# Reading a minibinder interface on the ribonuclease P protein

The target is the protein component of ribonuclease P from Terriglobales.

Target sequence: MPTPTPNALLRLRKHADYQRVYTSSRKQFSKQMSFFFSIRPEGRRSDTPGPRVGLTVGKVLGKAVDRNRIKRRLRECVRHHAQTLTHPVDVILHPRRTVLELESGHLEREIAQIFRTIQTTLNKAALQ

Starting minibinder sequence: QSPEDRAISLLIRLYFAARDNGGRASEESLRTLRAIYDFFKRTGSEDGLMLMEFFEEKNPRLIAAVMAAQ

Here is the predicted structure of the unmutated complex.
């Protein structure tokens, strides 16, 4: 039904945007990753009205081949579930090393759950 | 609030304060950042170590100063 947002439009890229998310939120966690999220200020919504997702993947997670594979798998999951997020939210994901061996179905379910948690939180904040 | 989460919050605050100050941090801030790094290494904090690496990628001179602070 809804067409997935193209992957390139879903990326959080600028260091300043990472700074804003990190400084305006607290770390939250799920089994296979930690995450941060923050709603974009109204003046920063004209470029992309929907969600943007960044990844912080460090060498502690493995070799470059492994890290690129994690990034690719996460980008795919993000693309499949982006429609869950209907607010102009910026999200940063910190995958744990356990993602290296995590079966793809489990990764999909965890991203879906993280995005539902974010959406529920933002919906409640909007009603305030 | 876990000690790891407190350390991550402090890392974020000190790093971005230094970046906003032209990449400079006081000797005290550098020592604090080094202690935070040592804590992440000692405890095996994946989140903490990934954040330090992300920050090093963007501000290698600041992180080098942190590593030299002892």
């Amino acid at each position: 039904m809804p067409t997935p947002t193209p992957n390139a439009l879903l990326r959080l890229r600028k260091h300043a945007d990472y700074q804003r998310v990190y400084t305006s939120s607290r770390k939250q966690f799920s089994k296979q990753m930690s995450f941060f999220f923050s709603i974009r200020p109204e003046g920063r919504r004209s470029d992309t009205p929907g969600p943007r997702v960044g990844l912080t993947v460090g060498k502690v997670l493995g070799k470059a081949v492994d890290r690129n594979r994690i990034k690719r798998r996460l980008r795919e999951c993000v693309r499949h579930h982006a429609q869950t997020l209907t607010h102009p939210v910026d999200v940063i994901l910190h995958p744990r090393r356990t993602v290296l061996e995590l079966e793809s179905g489990h990764l999909e379910r965890e991203i879906a759950q993280i995005f539902r948690t974010i959406q529920t939180t933002l919906n409640k904040a909007a009603l305030q | 609030q876990s000690p790891e989460d407190r350390a991550i919050s402090l890392l974020i605050r000190l790093y971005f304060a230094a970046r906003d100050n032209g990449g400079r941090a006081s000797e005290e801030s550098l020592r604090t950042l080094r202690a935070i790094y040592d804590f992440f290494k000692r405890t095996g904090s994946e989140d903490g170590l990934m954040l330090m690496e992300f920050f090093e990628e963007k501000n290698p001179r600041l992180i080098a100063a942190v590593m030299a602070a002892q």

Every structure here is a prediction, and every effect on binding is computed from those models rather than measured.

## Binder helix 3 and the target's basic residues

The first candidate, p.Asp47Tyr in binder helix 3, ranks far worse than the starting design. The original aspartate forms salt bridges with target Lys27 and Arg96 and hydrogen bonds with target Ser34 and His94. With tyrosine, the binder cannot be placed reliably, so there are no new contacts to read. A large, neutral ring is probably a poor substitute for a compact negative charge among these polar partners.

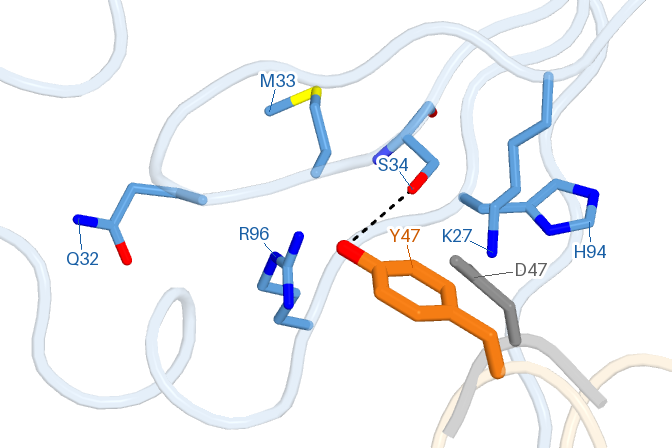
The binder edit p.Asp47Tyr near target Lys27, Ser34, His94 and Arg96, with the old side chain in gray, the new one in orange and target residues in blue. Each close-up shows one of several predicted models, with close polar atoms joined by dashes; the description keeps to bonds found in a majority of the models.

Further along helix 3, p.Glu53Asp is predicted to strengthen binding and becomes the running best. Both acids rest against target Gly58 and Lys59 and hydrogen bond to the Lys59 backbone, but aspartate also bonds to the backbone of target Val60. Being one carbon shorter may put its carboxylate in a better place to meet the backbone NH groups. Elsewhere, binder Glu56 gains a salt bridge with target Lys59 and binder Phe55 meets target His15, while binder Met50 loses touch with target Val60.

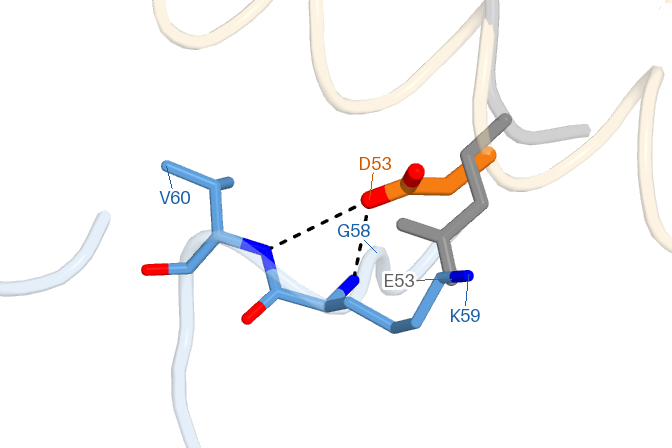
The binder edit p.Glu53Asp beside target Gly58, Lys59 and Val60.

With Asp53 carried forward, p.Glu46Lys makes computed binding go down. The glutamate, also in helix 3, lies against target Arg97, pairing with its charge and hydrogen bonding to its backbone. Lysine finds no lasting partner, and although binder Met50 regains target Val60, that apparently does not compensate. A positive side chain is likely unwelcome next to the arginine.

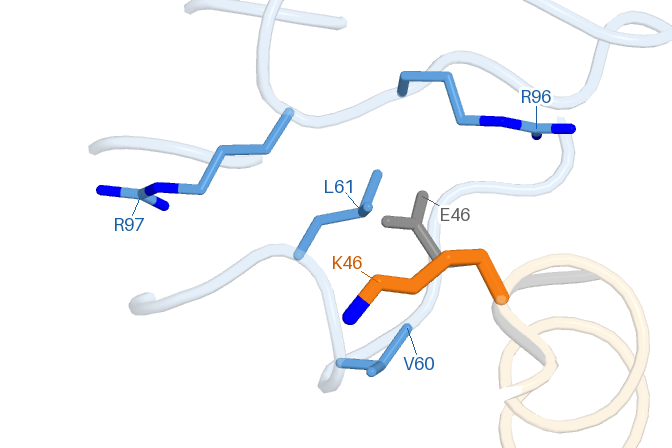
The binder edit p.Glu46Lys with target Val60, Leu61, Arg96 and Arg97.

The candidate carrying p.Asp53His ranks worse than the running best. Histidine still touches target Gly58 and Lys59, but the hydrogen bonds to the backbone of target Lys59 and Val60 disappear. This suggests that occupying the space is only part of what the aspartate does.

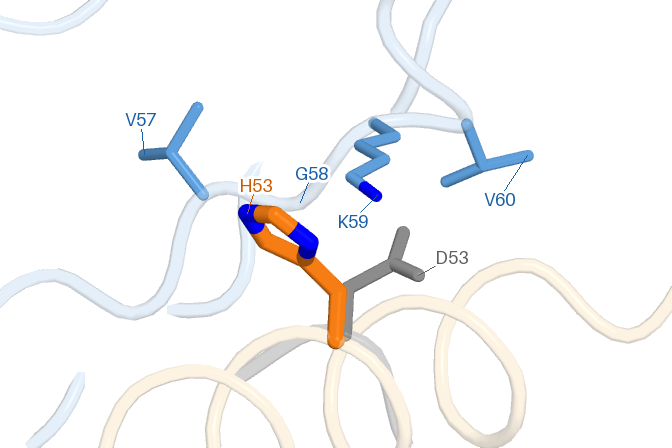
The binder edit p.Asp53His beside target Val57, Gly58, Lys59 and Val60.

At the same position, p.Asp53Trp is predicted to weaken binding sharply. Tryptophan spreads across target Val57, Gly58 and Lys59 without making the aspartate's backbone hydrogen bonds. Binder Leu49 also parts from target Val60, and binder Phe55 from target His15, so the bulky ring may disturb how the whole helix sits.

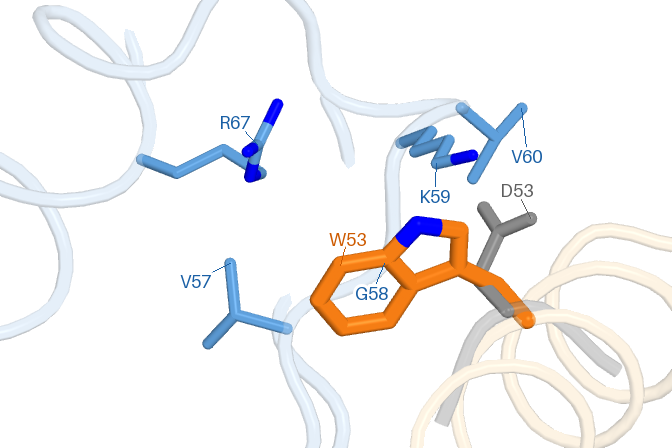
The binder edit p.Asp53Trp with target Val57, Gly58, Lys59, Val60 and Arg67.

## Around target Tyr22 and His15

Computed binding falls steeply with p.Leu51Glu. In the running best, this helix 3 leucine nestles against the rings of target Tyr22 and His94, whereas the glutamate version yields no trustworthy arrangement of the complex. A plausible reason is the cost of stripping water from a charged group to put it where a hydrocarbon side chain sat.

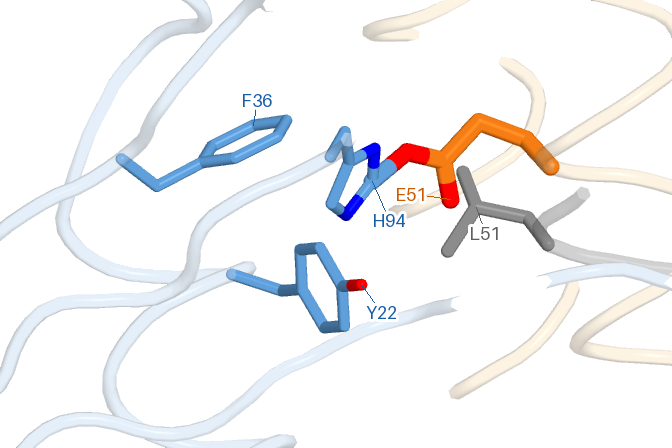
The binder edit p.Leu51Glu among target Tyr22, Phe36 and His94.

Over in binder helix 1, p.Arg19Tyr gives a candidate predicted to bind more tightly, and Tyr19 joins Asp53 in the running best. Arginine and tyrosine both lean on target His15, so the contacts do not explain the gain. Shedding a positive charge near a target rich in lysine and arginine may contribute.

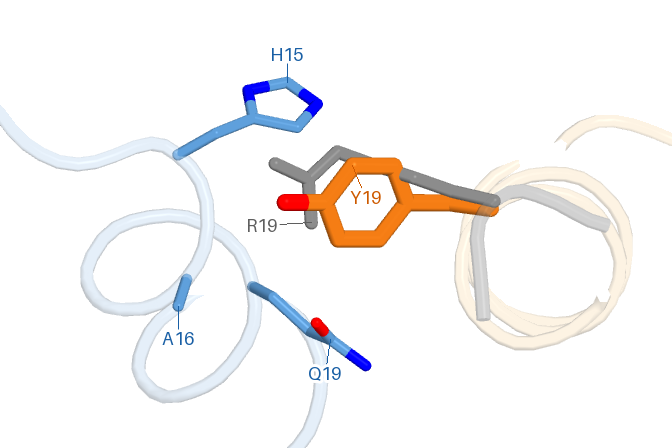
The binder edit p.Arg19Tyr near target His15, Ala16 and Gln19.

Made on that new background, p.Ile12Thr ranks worse. The helix 1 isoleucine spans target Tyr22 and Thr23, while threonine reaches only Tyr22. Both side chains branch close to the backbone, but threonine is smaller and more polar, and it probably covers this stretch of target helix less well.

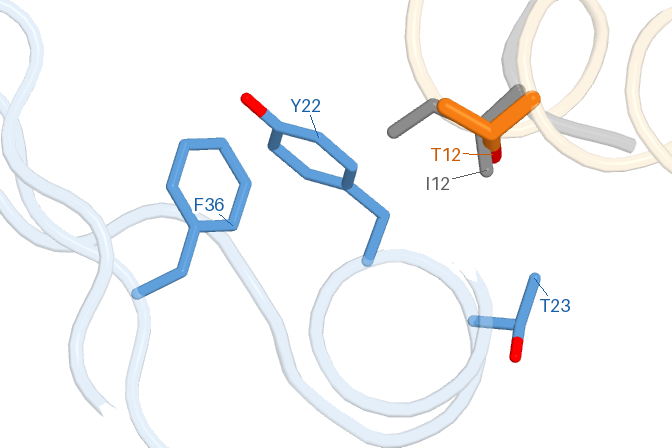
The binder edit p.Ile12Thr with target Tyr22, Thr23 and Phe36.

## The target's loop lysines and binder helix 4

The edit p.Asp47Met is predicted to weaken binding. Methionine lies against target Lys27, Phe36 and His94, but gives up the aspartate's salt bridge to Lys27 and its hydrogen bonds to target Ser34 and His94. In helix 1, binder Ile8 loses target Lys27 and binder Ile12 loses target Thr23. A flexible chain may be easier to accommodate than the earlier tyrosine, yet nonpolar contact does not seem to replace the polar network.

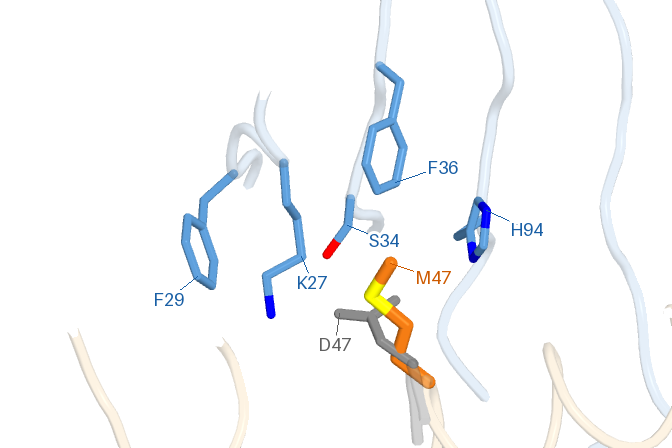
The binder edit p.Asp47Met among target Lys27, Phe29, Ser34, Phe36 and His94.

With p.Glu56Asp, computed binding is essentially unchanged, and the running best keeps its glutamate. That helix 3 residue forms a salt bridge with target Lys59, whereas the shorter aspartate has no consistent contact with the target. The bridge appears to add little, as is common for charge pairs that must compete with water.

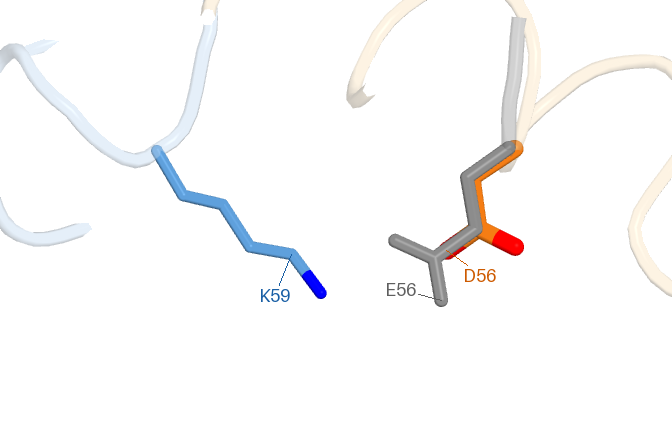
The binder edit p.Glu56Asp beside target Lys59.

In binder helix 4, p.Ile63Ala ranks worse than the running best. Neither side chain keeps any contact with the target, so the effect is presumably indirect. Binder Glu56 loses its salt bridge to target Lys59 and binder Phe16 picks up target Thr23, but the previous candidate lost that same bridge at no clear cost. The isoleucine may instead help support the binder's own fold.

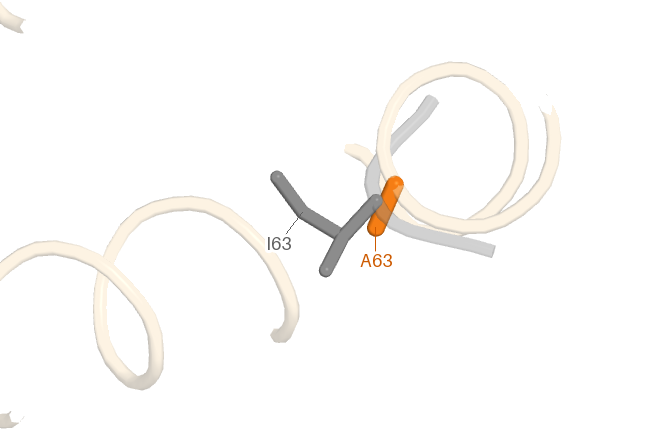
The binder edit p.Ile63Ala, with no target residue close enough to be drawn.

## The target's aromatic patch

Back in helix 1, p.Ile12Trp ranks far worse. Isoleucine fits against target Tyr22 and Thr23, but with tryptophan the prediction settles on no dependable binding position. The large ring probably does not fit between the two proteins. Together with the threonine result, this points to a preference for a medium-sized hydrophobic side chain.

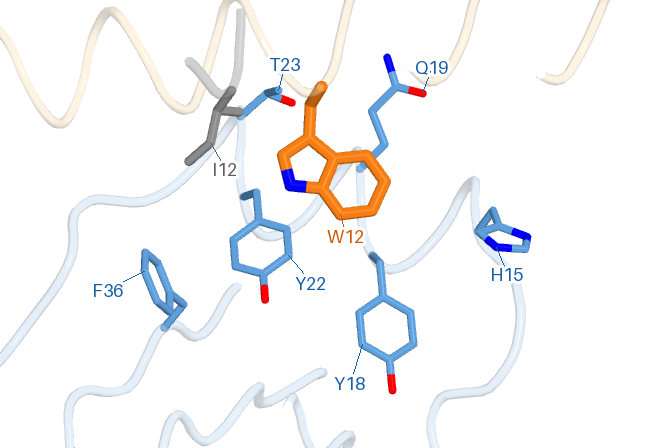
The binder edit p.Ile12Trp with target Tyr18, Gln19, Tyr22, Thr23 and Phe36.

The p.Phe54Met candidate ranks about level with the running best and is not carried forward. From helix 3, phenylalanine touches target His15, Tyr18, Tyr22 and Thr56. Methionine keeps all of these except His15, and the salt bridge from binder Glu56 to target Lys59 also drops out. A flexible hydrophobic chain seems able to do much of the ring's job.

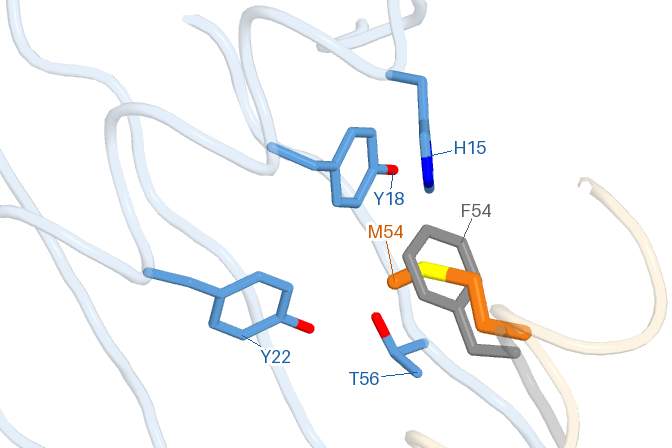
The binder edit p.Phe54Met among target His15, Tyr18, Tyr22 and Thr56.

## From target Val60 across to His15

Computed binding holds steady with p.Leu49Met, so leucine stays. Either side chain reaches from helix 3 to target Val60, although in the methionine version neighboring binder Met50 loses contact with target Thr56. The two residues are similar in size and hydrophobicity, which likely makes them interchangeable here.

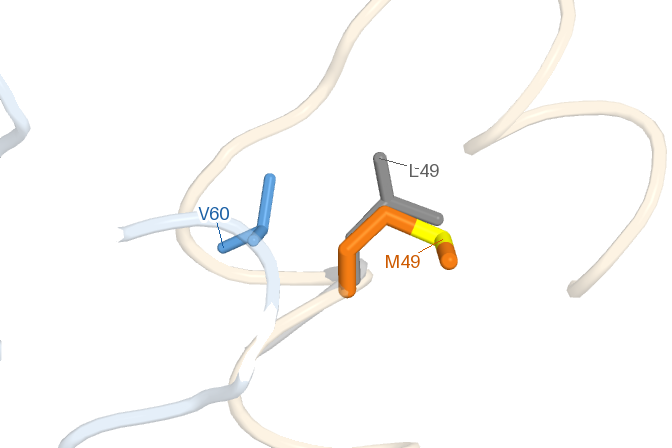
The binder edit p.Leu49Met beside target Val60.

The edit p.Phe54Tyr makes no appreciable difference to the ranking, and phenylalanine is retained. Tyrosine preserves the contacts with target His15, Tyr18, Tyr22 and Thr56 and adds a hydrogen bond to His15. Binder Tyr19 also meets target Gln19, and binder Glu46 forms a salt bridge with target Arg97. Added polar contacts need not bring a net gain, perhaps because they replace similar interactions with water.

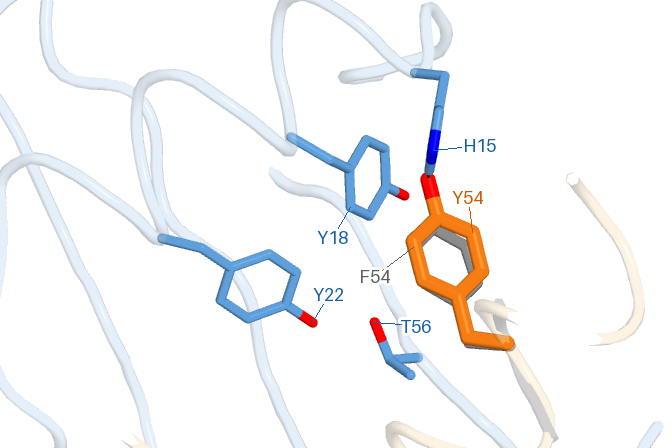
The binder edit p.Phe54Tyr among target His15, Tyr18, Tyr22 and Thr56.

A candidate with p.Asp53Leu is predicted to bind much more weakly. Leucine touches target Lys59 and Val60, but its side chain cannot hydrogen bond to their backbone as aspartate does. Binder Leu49 loses target Val60 as well, and binder Glu56 its bridge to target Lys59. Because leucine roughly shares aspartate's branched shape, the result suggests that the carboxylate itself matters.

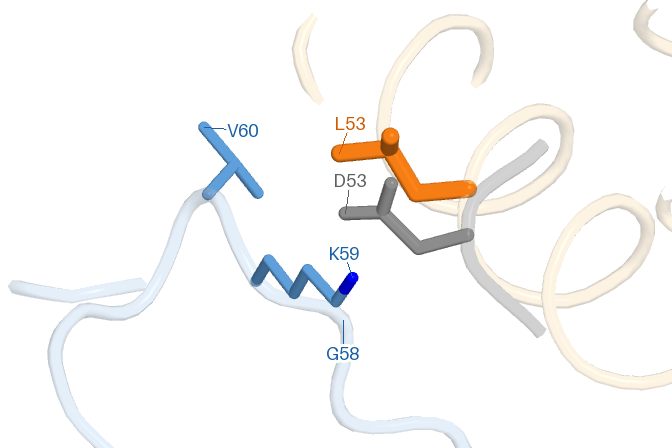
The binder edit p.Asp53Leu beside target Gly58, Lys59 and Val60.

In helix 1, p.Tyr19Ile leaves computed binding about where it was, and the running best stands. Tyrosine rests on target His15, while isoleucine makes no persistent contact with the target. The earlier gain at this position may therefore owe more to removing arginine than to adding an aromatic ring.

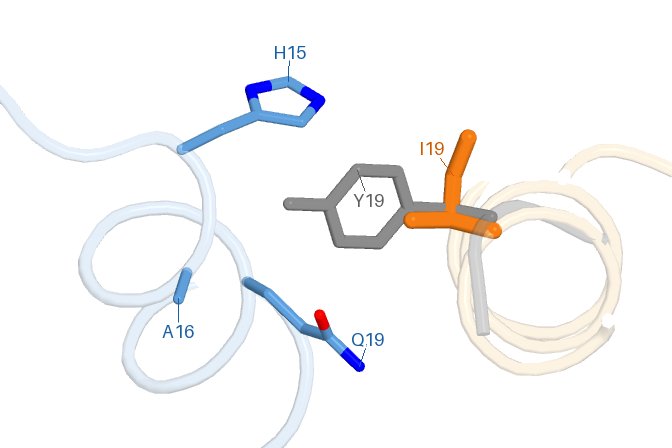
The binder edit p.Tyr19Ile near target His15, Ala16 and Gln19.

## The whole interface

The best design overall carries p.Glu53Asp and p.Arg19Tyr. It ranks far better than the starting design, and its interface is predicted with confidence.

Final sequence: QSPEDRAISLLIRLYFAAYDNGGRASEESLRTLRAIYDFFKRTGSEDGLMLMDFFEEKNPRLIAAVMAAQ

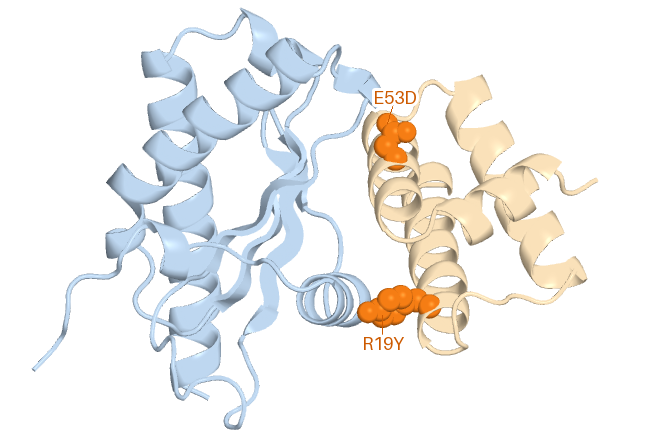
The whole final complex, with the target in pale blue, the binder in pale orange and the changed binder side chains, Tyr19 and Asp53, as orange spheres.

For this target, the predictions favor a binder with well-placed acids along helix 3. Binder Asp53 accepts hydrogen bonds from the backbone of target Lys59 and Val60, and it outranks glutamate, histidine, tryptophan and leucine. Binder Asp47 ties together target Lys27, Ser34 and His94, while binder Glu46 engages target Arg97.

Around target Tyr22, the models favor hydrophobic side chains of suitable size: isoleucine at binder position 12, leucine at 51, and phenylalanine, methionine or tyrosine at 54. Binder Ile63 is also preferred to alanine, despite sitting away from the target. There is more freedom at binder position 49 (leucine or methionine), 56 (either acid) and 19 (tyrosine or isoleucine in place of arginine).

The binder changes that the predictions argue against are replacing either key aspartate with a larger neutral residue, putting a positive charge at 46 or a negative one at 51, and making position 12 either smaller and polar or much bulkier.